# Reshaping a helical minibinder against septicolysin

The target, septicolysin from Pseudomonadota (possibly one domain of it): MKLAEALRERKELTSTIEVLRTRLLQNATIQEGTKPTEDPIEIMQALNNAVSRSIELICRINRTNSESVLDGRPLGDWVVERDQLMKKASVYREFANKAGSVVDRYSRSEILIIPTVNVKEYQKKADELAKEVRELDNKIQQANWNIDLL

The starting binder, a 91-residue miniprotein: GAGSVKKTYKMVKNFMKGVKKEAKKYLDPKLVDKIYKKSKKSLKDIYDEAMEAAENGDSDEADKYTKKMEQLMIIVGLIFMDQMLAEAESS

Co-folded model of the target and the binder:
């Protein structure tokens, strides 16, 4: 299977695991004197199977990311860089949004208004980072479709 | 009844053995054995209470302890699954 297909299956398994956990907990909280509609042992068996498959995929995906080379670097290194850039872009965006809100509130008081130039600077940096993230993500997605899961 | 208690005990015991085997593939075997040993003792203690209640004809009390065996299976299963997922995701 392709690495992209394995990533999709892992994501689907995460959803399945959450659904099975919810169903299991609903059976555990049934009121005294009512019978559960589902057998908890069967739900636990299905959950165990989903978790085992998810772990297998996680381990194989990690190995594939480590051993596959894209433009002279391990694929996993590109993935980490993308994730770090995404976090940085998010921080700049949140700061710009919050700083704009705070400045407007203080304008009613005796406190001097901070110029909006700093907000524009952080928005521009966030936009530049978002572009870098998008370009790197496209590169990674292309690689994921061309690499077989190890 | 006593039959139902024995059936549940066997099913939970077999599940715990299977989860132990799977967990040892990913986790420290000493940690897995420690958790398994405590869980096996707790399961046996609950089973003994369930069997005593069933033999005394107290079907409500026997069902109470039978449900506790299932709850123990859930707790042990979730502990191992969470640790295995965390270990896989951290590597």
């Amino acid at each position: 299977m392709k690495l992209a297909e394995a990533l999709r299956e892992r994501k689907e398994l995460t959803s399945t695991i959450e659904v099975l956990r919810t169903r299991l907990l609903q059976n555990a909280t049934i009121q005294e004197g009512t019978k559960p509609t589902e057998d908890p042992i069967e739900i636990m068996q299905a959950l165990n199977n989903a978790v085992s498959r998810s772990i297998e995929l996680i381990c194989r995906i990690n190995r594939t990311n480590s051993e596959s080379v894209l433009d002279g670097r391990p694929l996993g290194d590109w993935v980490v860089e993308r994730d770090q850039l995404m976090k940085k872009a998010s921080v700049y965006r949140e700061f710009a949004n919050k700083a704009g809100s705070v400045v407007d509130r203080y304008s009613r008081s005796e406190i001097l208004i901070i110029p909006t130039v700093n907000v524009k600077e952080y928005q521009k940096k966030a936009d530049e980072l978002a572009k870098e993230v998008r370009e790197l993500d496209n590169k990674i997605q292309q690689a994921n479709w061309n690499i077989d899961l190890l | 009844g006593a039959g139902s208690v024995k059936k549940t005990y066997k099913m939970v015991k077999n599940f715990m053995k299977g989860v132990k085997k799977e967990a040892k593939k990913y986790l420290d075997p000493k940690l897995v054995d420690k958790i398994y040993k405590k869980s096996k003792k707790s399961l046996k203690d609950i089973y003994d209470e369930a069997m005593e209640a069933a033999e005394n004809g107290d079907s409500d009390e026997a069902d109470k302890y039978t449900k506790k065996m299932e709850q123990l299976m859930i707790i042990v299963g979730l502990i191992f699954m969470d640790q295995m997922l965390a270990e896989a995701e951290s590597s």

The site is mostly helical, with hydrophobic target residues such as Leu24, Ile41, Met44, Val51 and Ile55 alongside polar Arg21, Asn48 and Ser52. The binder meets it with helices 1 and 3.

All structures and binding outcomes here are computed, not measured. Each mutant is built on and compared with the best design so far, called the reference, and every changed residue is the binder's.

## Thr8Ile and Glu22Lys

Where does this mutant land relative to the starting design? Above it, in the prediction. On helix 1, Glu22 only grazes target Ser52, whereas Lys22 hydrogen-bonds to both Ser52 and Asn48, plausibly because its long side chain brings a donor within reach. Ile8 brushes target Ile41, with which threonine had no steady contact. Either change could be responsible, and both are kept.

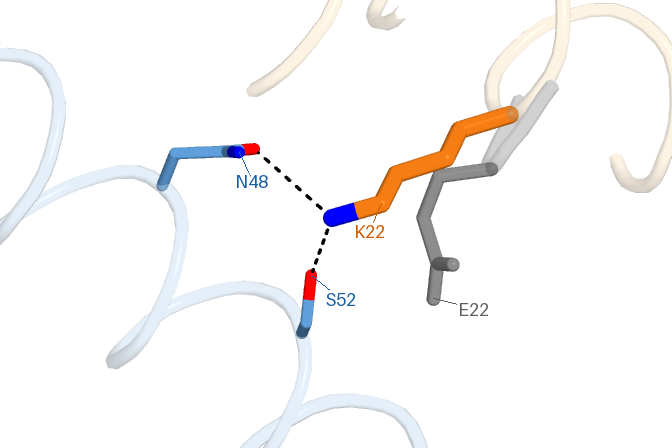
Glu22Lys beside target Asn48 and Ser52, with the old side chain gray, the new one orange and the target's residues blue. The close-ups each come from a single predicted structure, whose polar contacts are dashed; the text follows the consensus of the predictions, so the two can differ.

## Ile8Val and Glu70Arg

Is this mutant predicted to bind less well than the reference? Yes, less well. The shorter Val8 no longer reaches target Ile41, and Arg70 on helix 3 gives up glutamate's light touch on Pro40 and Ile41. Binder Phe15 also slips off target Asn48. These small losses may add up, and the reference stays.

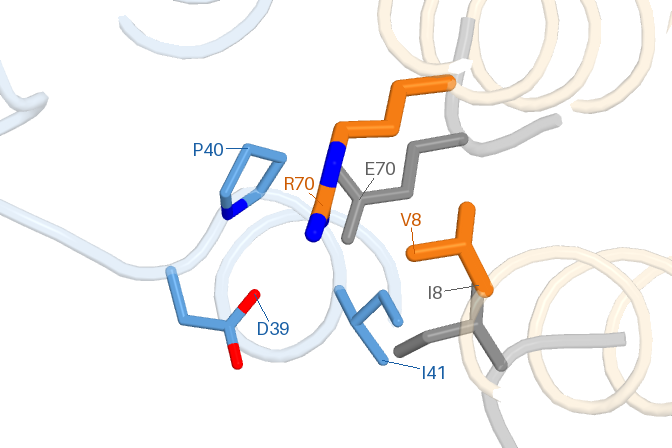
Glu70Arg and Ile8Val with target Asp39, Pro40 and Ile41.

## Tyr26Gln, Lys67His, Met73Pro and Leu78Phe

Should we expect these changes to leave binding intact? No, predicted binding is far worse, and no reliable pose emerges. In the reference, Tyr26 rests on target Ile55, Met73 on Ile41 and Met44, and Leu78 on Arg21, while Lys67 has no steady partner. A proline inside helix 3 is a natural suspect, since it breaks backbone hydrogen bonding, but it is not tested alone.

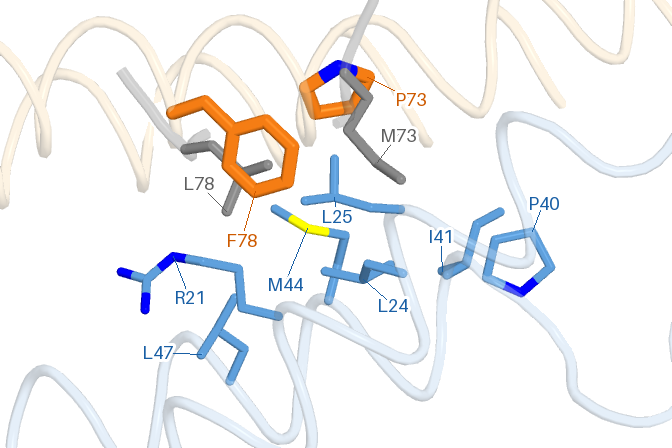
Leu78Phe and Met73Pro overlaid on the reference pose, near target Arg21, Leu24, Ile41 and Met44.

## Leu78Ile and Ser91Asp

Where does the prediction place this pair? Far below the reference, with no dependable placement. Leu78 lies against target Arg21, and isoleucine, branching nearer the backbone, may fit there poorly. Aspartate also adds charge at the binder's tip, where Ser91 skims target Asn62, so the blame cannot be assigned.

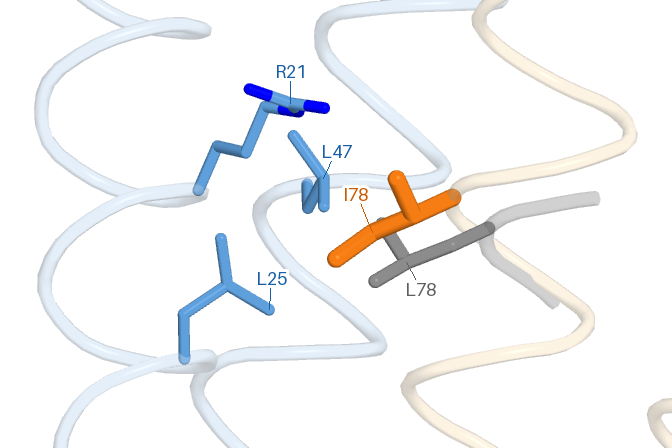
Leu78Ile with target Arg21, Leu25 and Leu47.

## Phe15Pro, Lys22Ala, Ile74Val and Leu85Val

Does this mutant bind less well in the model? Yes, far less well, and its position is unresolved. Phe15 covers target Met44 and Asn48, Ile74 meets Leu24 and Met44, and Leu85 meets Ile17, Val51 and Ile55. All shrink, Lys22 loses its hydrogen-bonding group, and proline probably distorts helix 1.

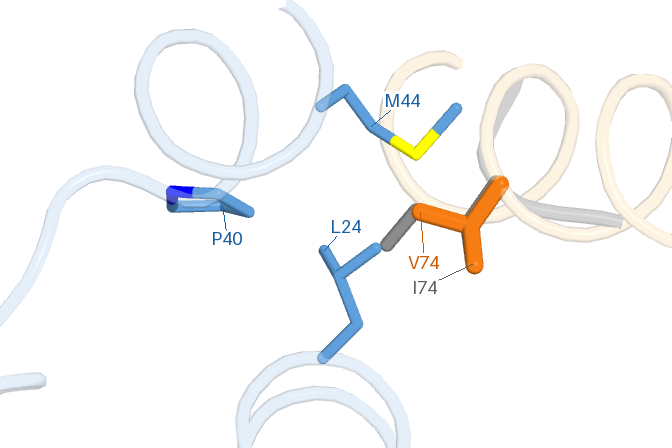
Ile74Val overlaid on the reference pose, near target Leu24, Pro40 and Met44.

## Asp63Glu, Glu70Met and Ile75Glu

Should we expect these helix 3 changes to alter binding? Yes, for the worse. Met70 settles on target Pro40, which glutamate only skimmed, while positions 63 and 75 stay out of steady contact. The pose shifts: binder Tyr26 gains target Cys59, but Lys22 loses its hydrogen bonds and Met73 leaves target Ile41. The new packing apparently does not repay those losses.

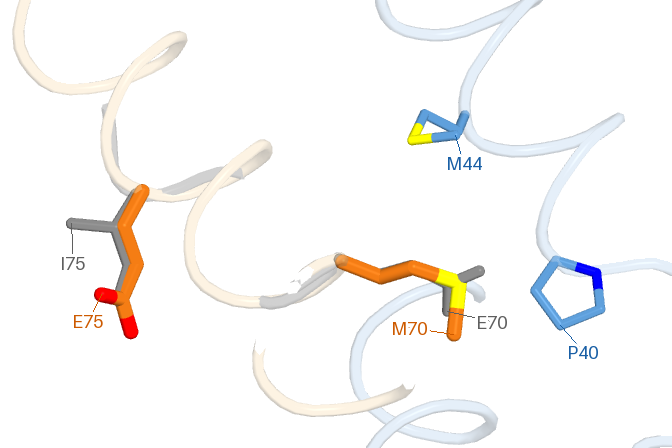
Glu70Met and Ile75Glu near target Pro40 and Met44, with the old binder overlaid on the new pose.

## Leu78Ile, Asp82Glu, Ala88Gly and Glu89Leu

Where does this mutant land? Far below the reference in the prediction, without a trustworthy pose. Leu78 and Asp82 both engage target Arg21, the latter through a salt bridge that a longer acid might misalign. Ala88 sits on target Ile55 and Ile58, and Glu89 on Ile58. Glycine removes a packing methyl group and may loosen the helix. Leu78Ile again accompanies a collapse, though never alone.

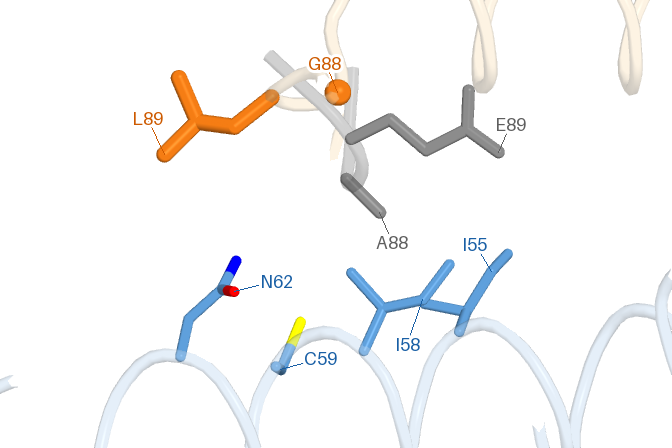
Ala88Gly and Glu89Leu overlaid on the reference pose, near target Ile55, Ile58 and Asn62.

## Met11Tyr and Leu85Phe

Is binding predicted to weaken with these aromatic rings? Yes, drastically, and no convincing complex forms. Met11 lies on target Ile41, and Leu85 among Ile17, Val51 and Ile55. Rigid rings may not fit where the aliphatic chains did.

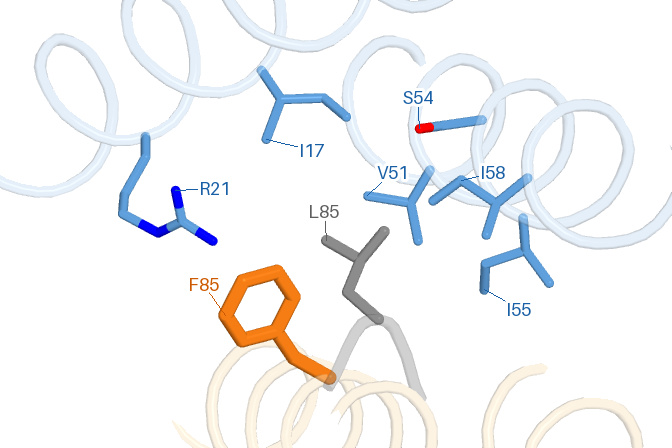
Leu85Phe overlaid on the reference pose, near target Ile17, Val51 and Ile55.

## Glu70Met, Leu85Ala and Glu89Ala

Should we expect binding to stay intact here? No, it falls sharply in the model, leaving the pose uncertain. The alanines cut back side chains that cover target Ile17, Val51, Ile55 and Ile58. Since an earlier mutant still docked with Met70 beside target Pro40, the alanines are the likelier cause.

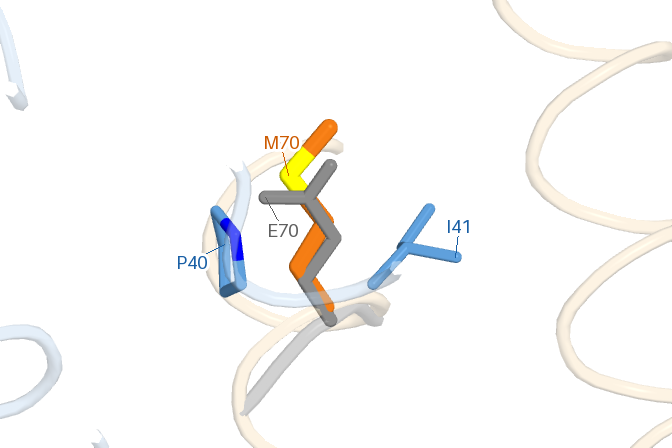
Glu70Met overlaid on the reference pose, near target Pro40 and Ile41.

## Val19Ile and Thr66Ile

Where does the prediction put these isoleucines? Above the reference. Ile19 on helix 1 grazes target Asn48 just as valine did, and position 66 on helix 3 has no steady contact before or after. The contacts do not explain the gain. Both changes carry forward.

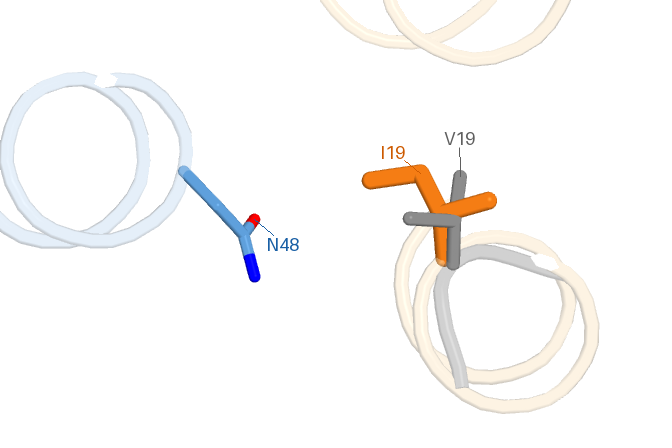
Val19Ile beside target Asn48.

## Phe15Arg, Lys22Arg and Met81Leu

Is this mutant predicted to bind less well? Yes, much less well, with no settled pose. Arg15 puts a charge where phenylalanine covers target Met44, which is probably costly. Arg22 reshapes the donor to target Asn48 and Ser52, and branched Leu81 may not follow methionine's path across Leu47, Asn48 and Val51.

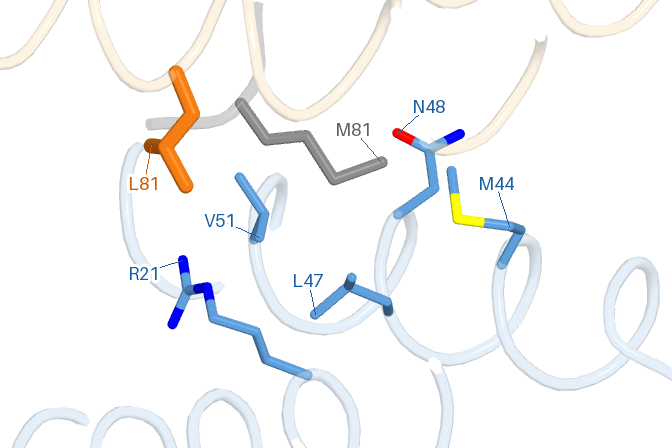
Met81Leu overlaid on the reference pose, near target Leu47, Asn48 and Val51.

## Phe15Asn and Ile19Phe

Should we expect moving the ring along helix 1 to alter binding? Yes, for the worse. Polar Asn15 loses phenylalanine's contacts with target Met44 and Asn48. Phe19 reaches Met44, unlike isoleucine, but binder Met73 comes off target Ile41. A ring one turn away seems a poor substitute for a hydrophobic residue at 15.

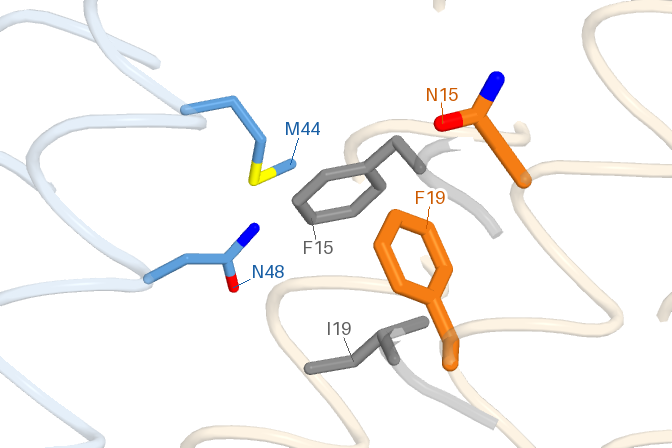
Phe15Asn and Ile19Phe with target Met44 and Asn48.

## Met11Ala, Lys13Leu and Ile75Glu

Where does this mutant land? Above the reference, by prediction. Ala11 only brushes target Ile41, where methionine packed, and positions 13 and 75 have no steady partner either way, so the contacts offer no clear explanation. Ile75Glu has now appeared in both a loss and a gain, a warning against judging one change by its group. All three are kept.

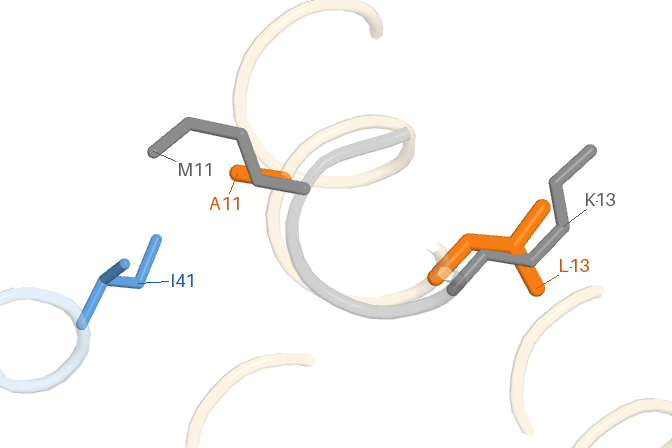
Met11Ala and Lys13Leu with target Ile41.

## Phe15Leu, Ser42Glu, Glu61Asp and Ile79Ser

Does this mutant bind less well in the model? No, it binds better. Leu15 retains target Met44 and Asn48 and adds Leu47, while the other changes, on helices 2 and 3, make no steady contact. The pose shifts, bringing binder Ala11 onto target Ile41 and Met44, and binder Val12 onto Met44. Lys22 loses its hydrogen bond to target Ser52, and Tyr26 leaves Ile55. A smaller hydrophobic side chain may let helix 1 sit closer, though leucine is not tested alone. This mutant becomes the reference.

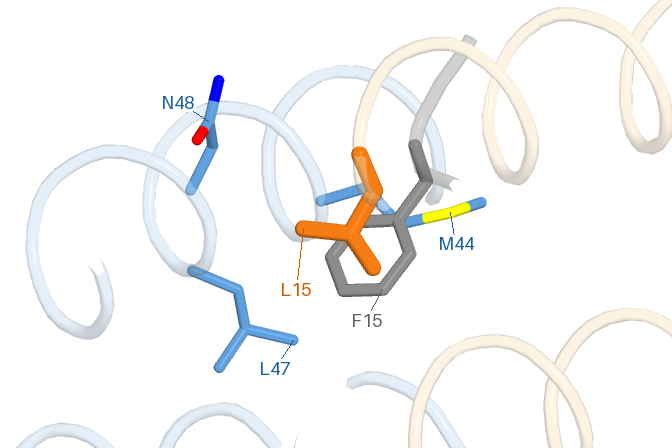
Phe15Leu near target Met44, Leu47 and Asn48, with the old binder overlaid on the new pose.

## Ala23Leu, Leu85Trp and Ser91Glu

Should we expect these larger side chains to leave binding intact? No, the prediction is far worse and yields no credible pose. Ala23 skims target Ile55 and Leu85 rests on Val51, so extra bulk may crowd either spot. Ser91 hydrogen-bonds to target Asn62 through the backbone, which glutamate could in principle still do.

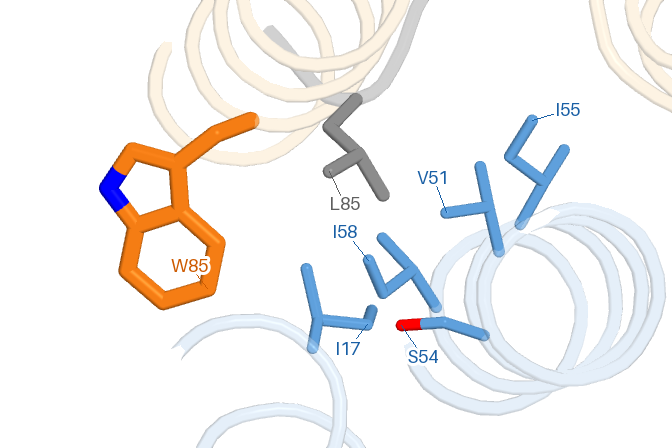
Leu85Trp overlaid on the reference pose, near target Ile17, Val51 and Ile55.

## Lys7Phe and Asp63His

Where does the prediction place this pair? On par with the reference. Phe7 packs against target Ile41, which lysine only grazed, and binder Ile19 gains a backbone hydrogen bond to target Asn48. Position 63 remains without a steady partner. Added contact need not improve a design, and the reference stays.

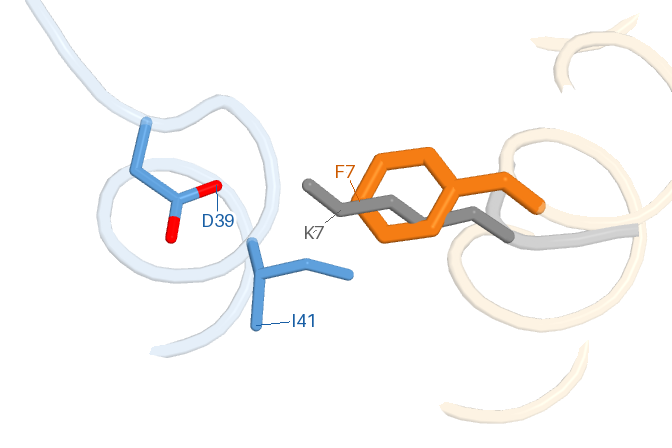
Lys7Phe beside target Asp39 and Ile41.

## What septicolysin asks of a binder

The best design carries Thr8Ile, Met11Ala, Lys13Leu, Phe15Leu, Val19Ile, Glu22Lys, Ser42Glu, Glu61Asp, Thr66Ile, Ile75Glu and Ile79Ser. It is predicted to bind far better than the start, with a confidently modelled interface.

Its sequence: GAGSVKKIYKAVLNLMKGIKKKAKKYLDPKLVDKIYKKSKKELKDIYDEAMEAAENGDSDDADKYIKKMEQLMIEVGLSFMDQMLAEAESS

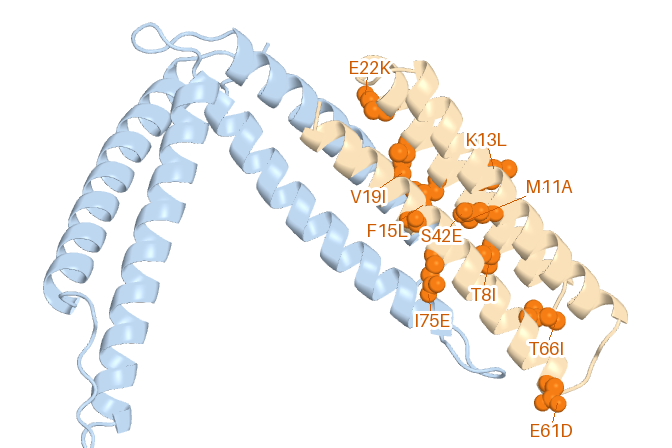
The final complex, with the target pale blue, the binder pale orange and side chains that differ from the start as orange spheres.

On helix 1, the predictions favor compact hydrophobic side chains: Ala11, Val12 and Leu15 around target Met44, and Ile19 on Val51. They also favor Lys22, which in the final pose forms a salt bridge with target Glu56, next to binder Tyr26 lying across target Glu56, Cys59 and Arg60.

On helix 3, they favor keeping the original face. Ile74 and Leu78 cover target Leu24, Met81 and Leu85 cover Val51, and Asp82 pairs with Arg21. Ala88 and Glu89 rest on target Ile58, while Ala88 and Ser91 make backbone hydrogen bonds to Asn62. Binder Asp60 remains near the like-charged target Glu32, an untested possible liability.

The predictions argue against prolines in the contacting helices, polar or charged residues at 15, acids at 91, and replacing Leu78 or Leu85, the latter with anything larger or smaller among those tried. Every mutant made several changes at once, so these are patterns across groups rather than effects of single residues.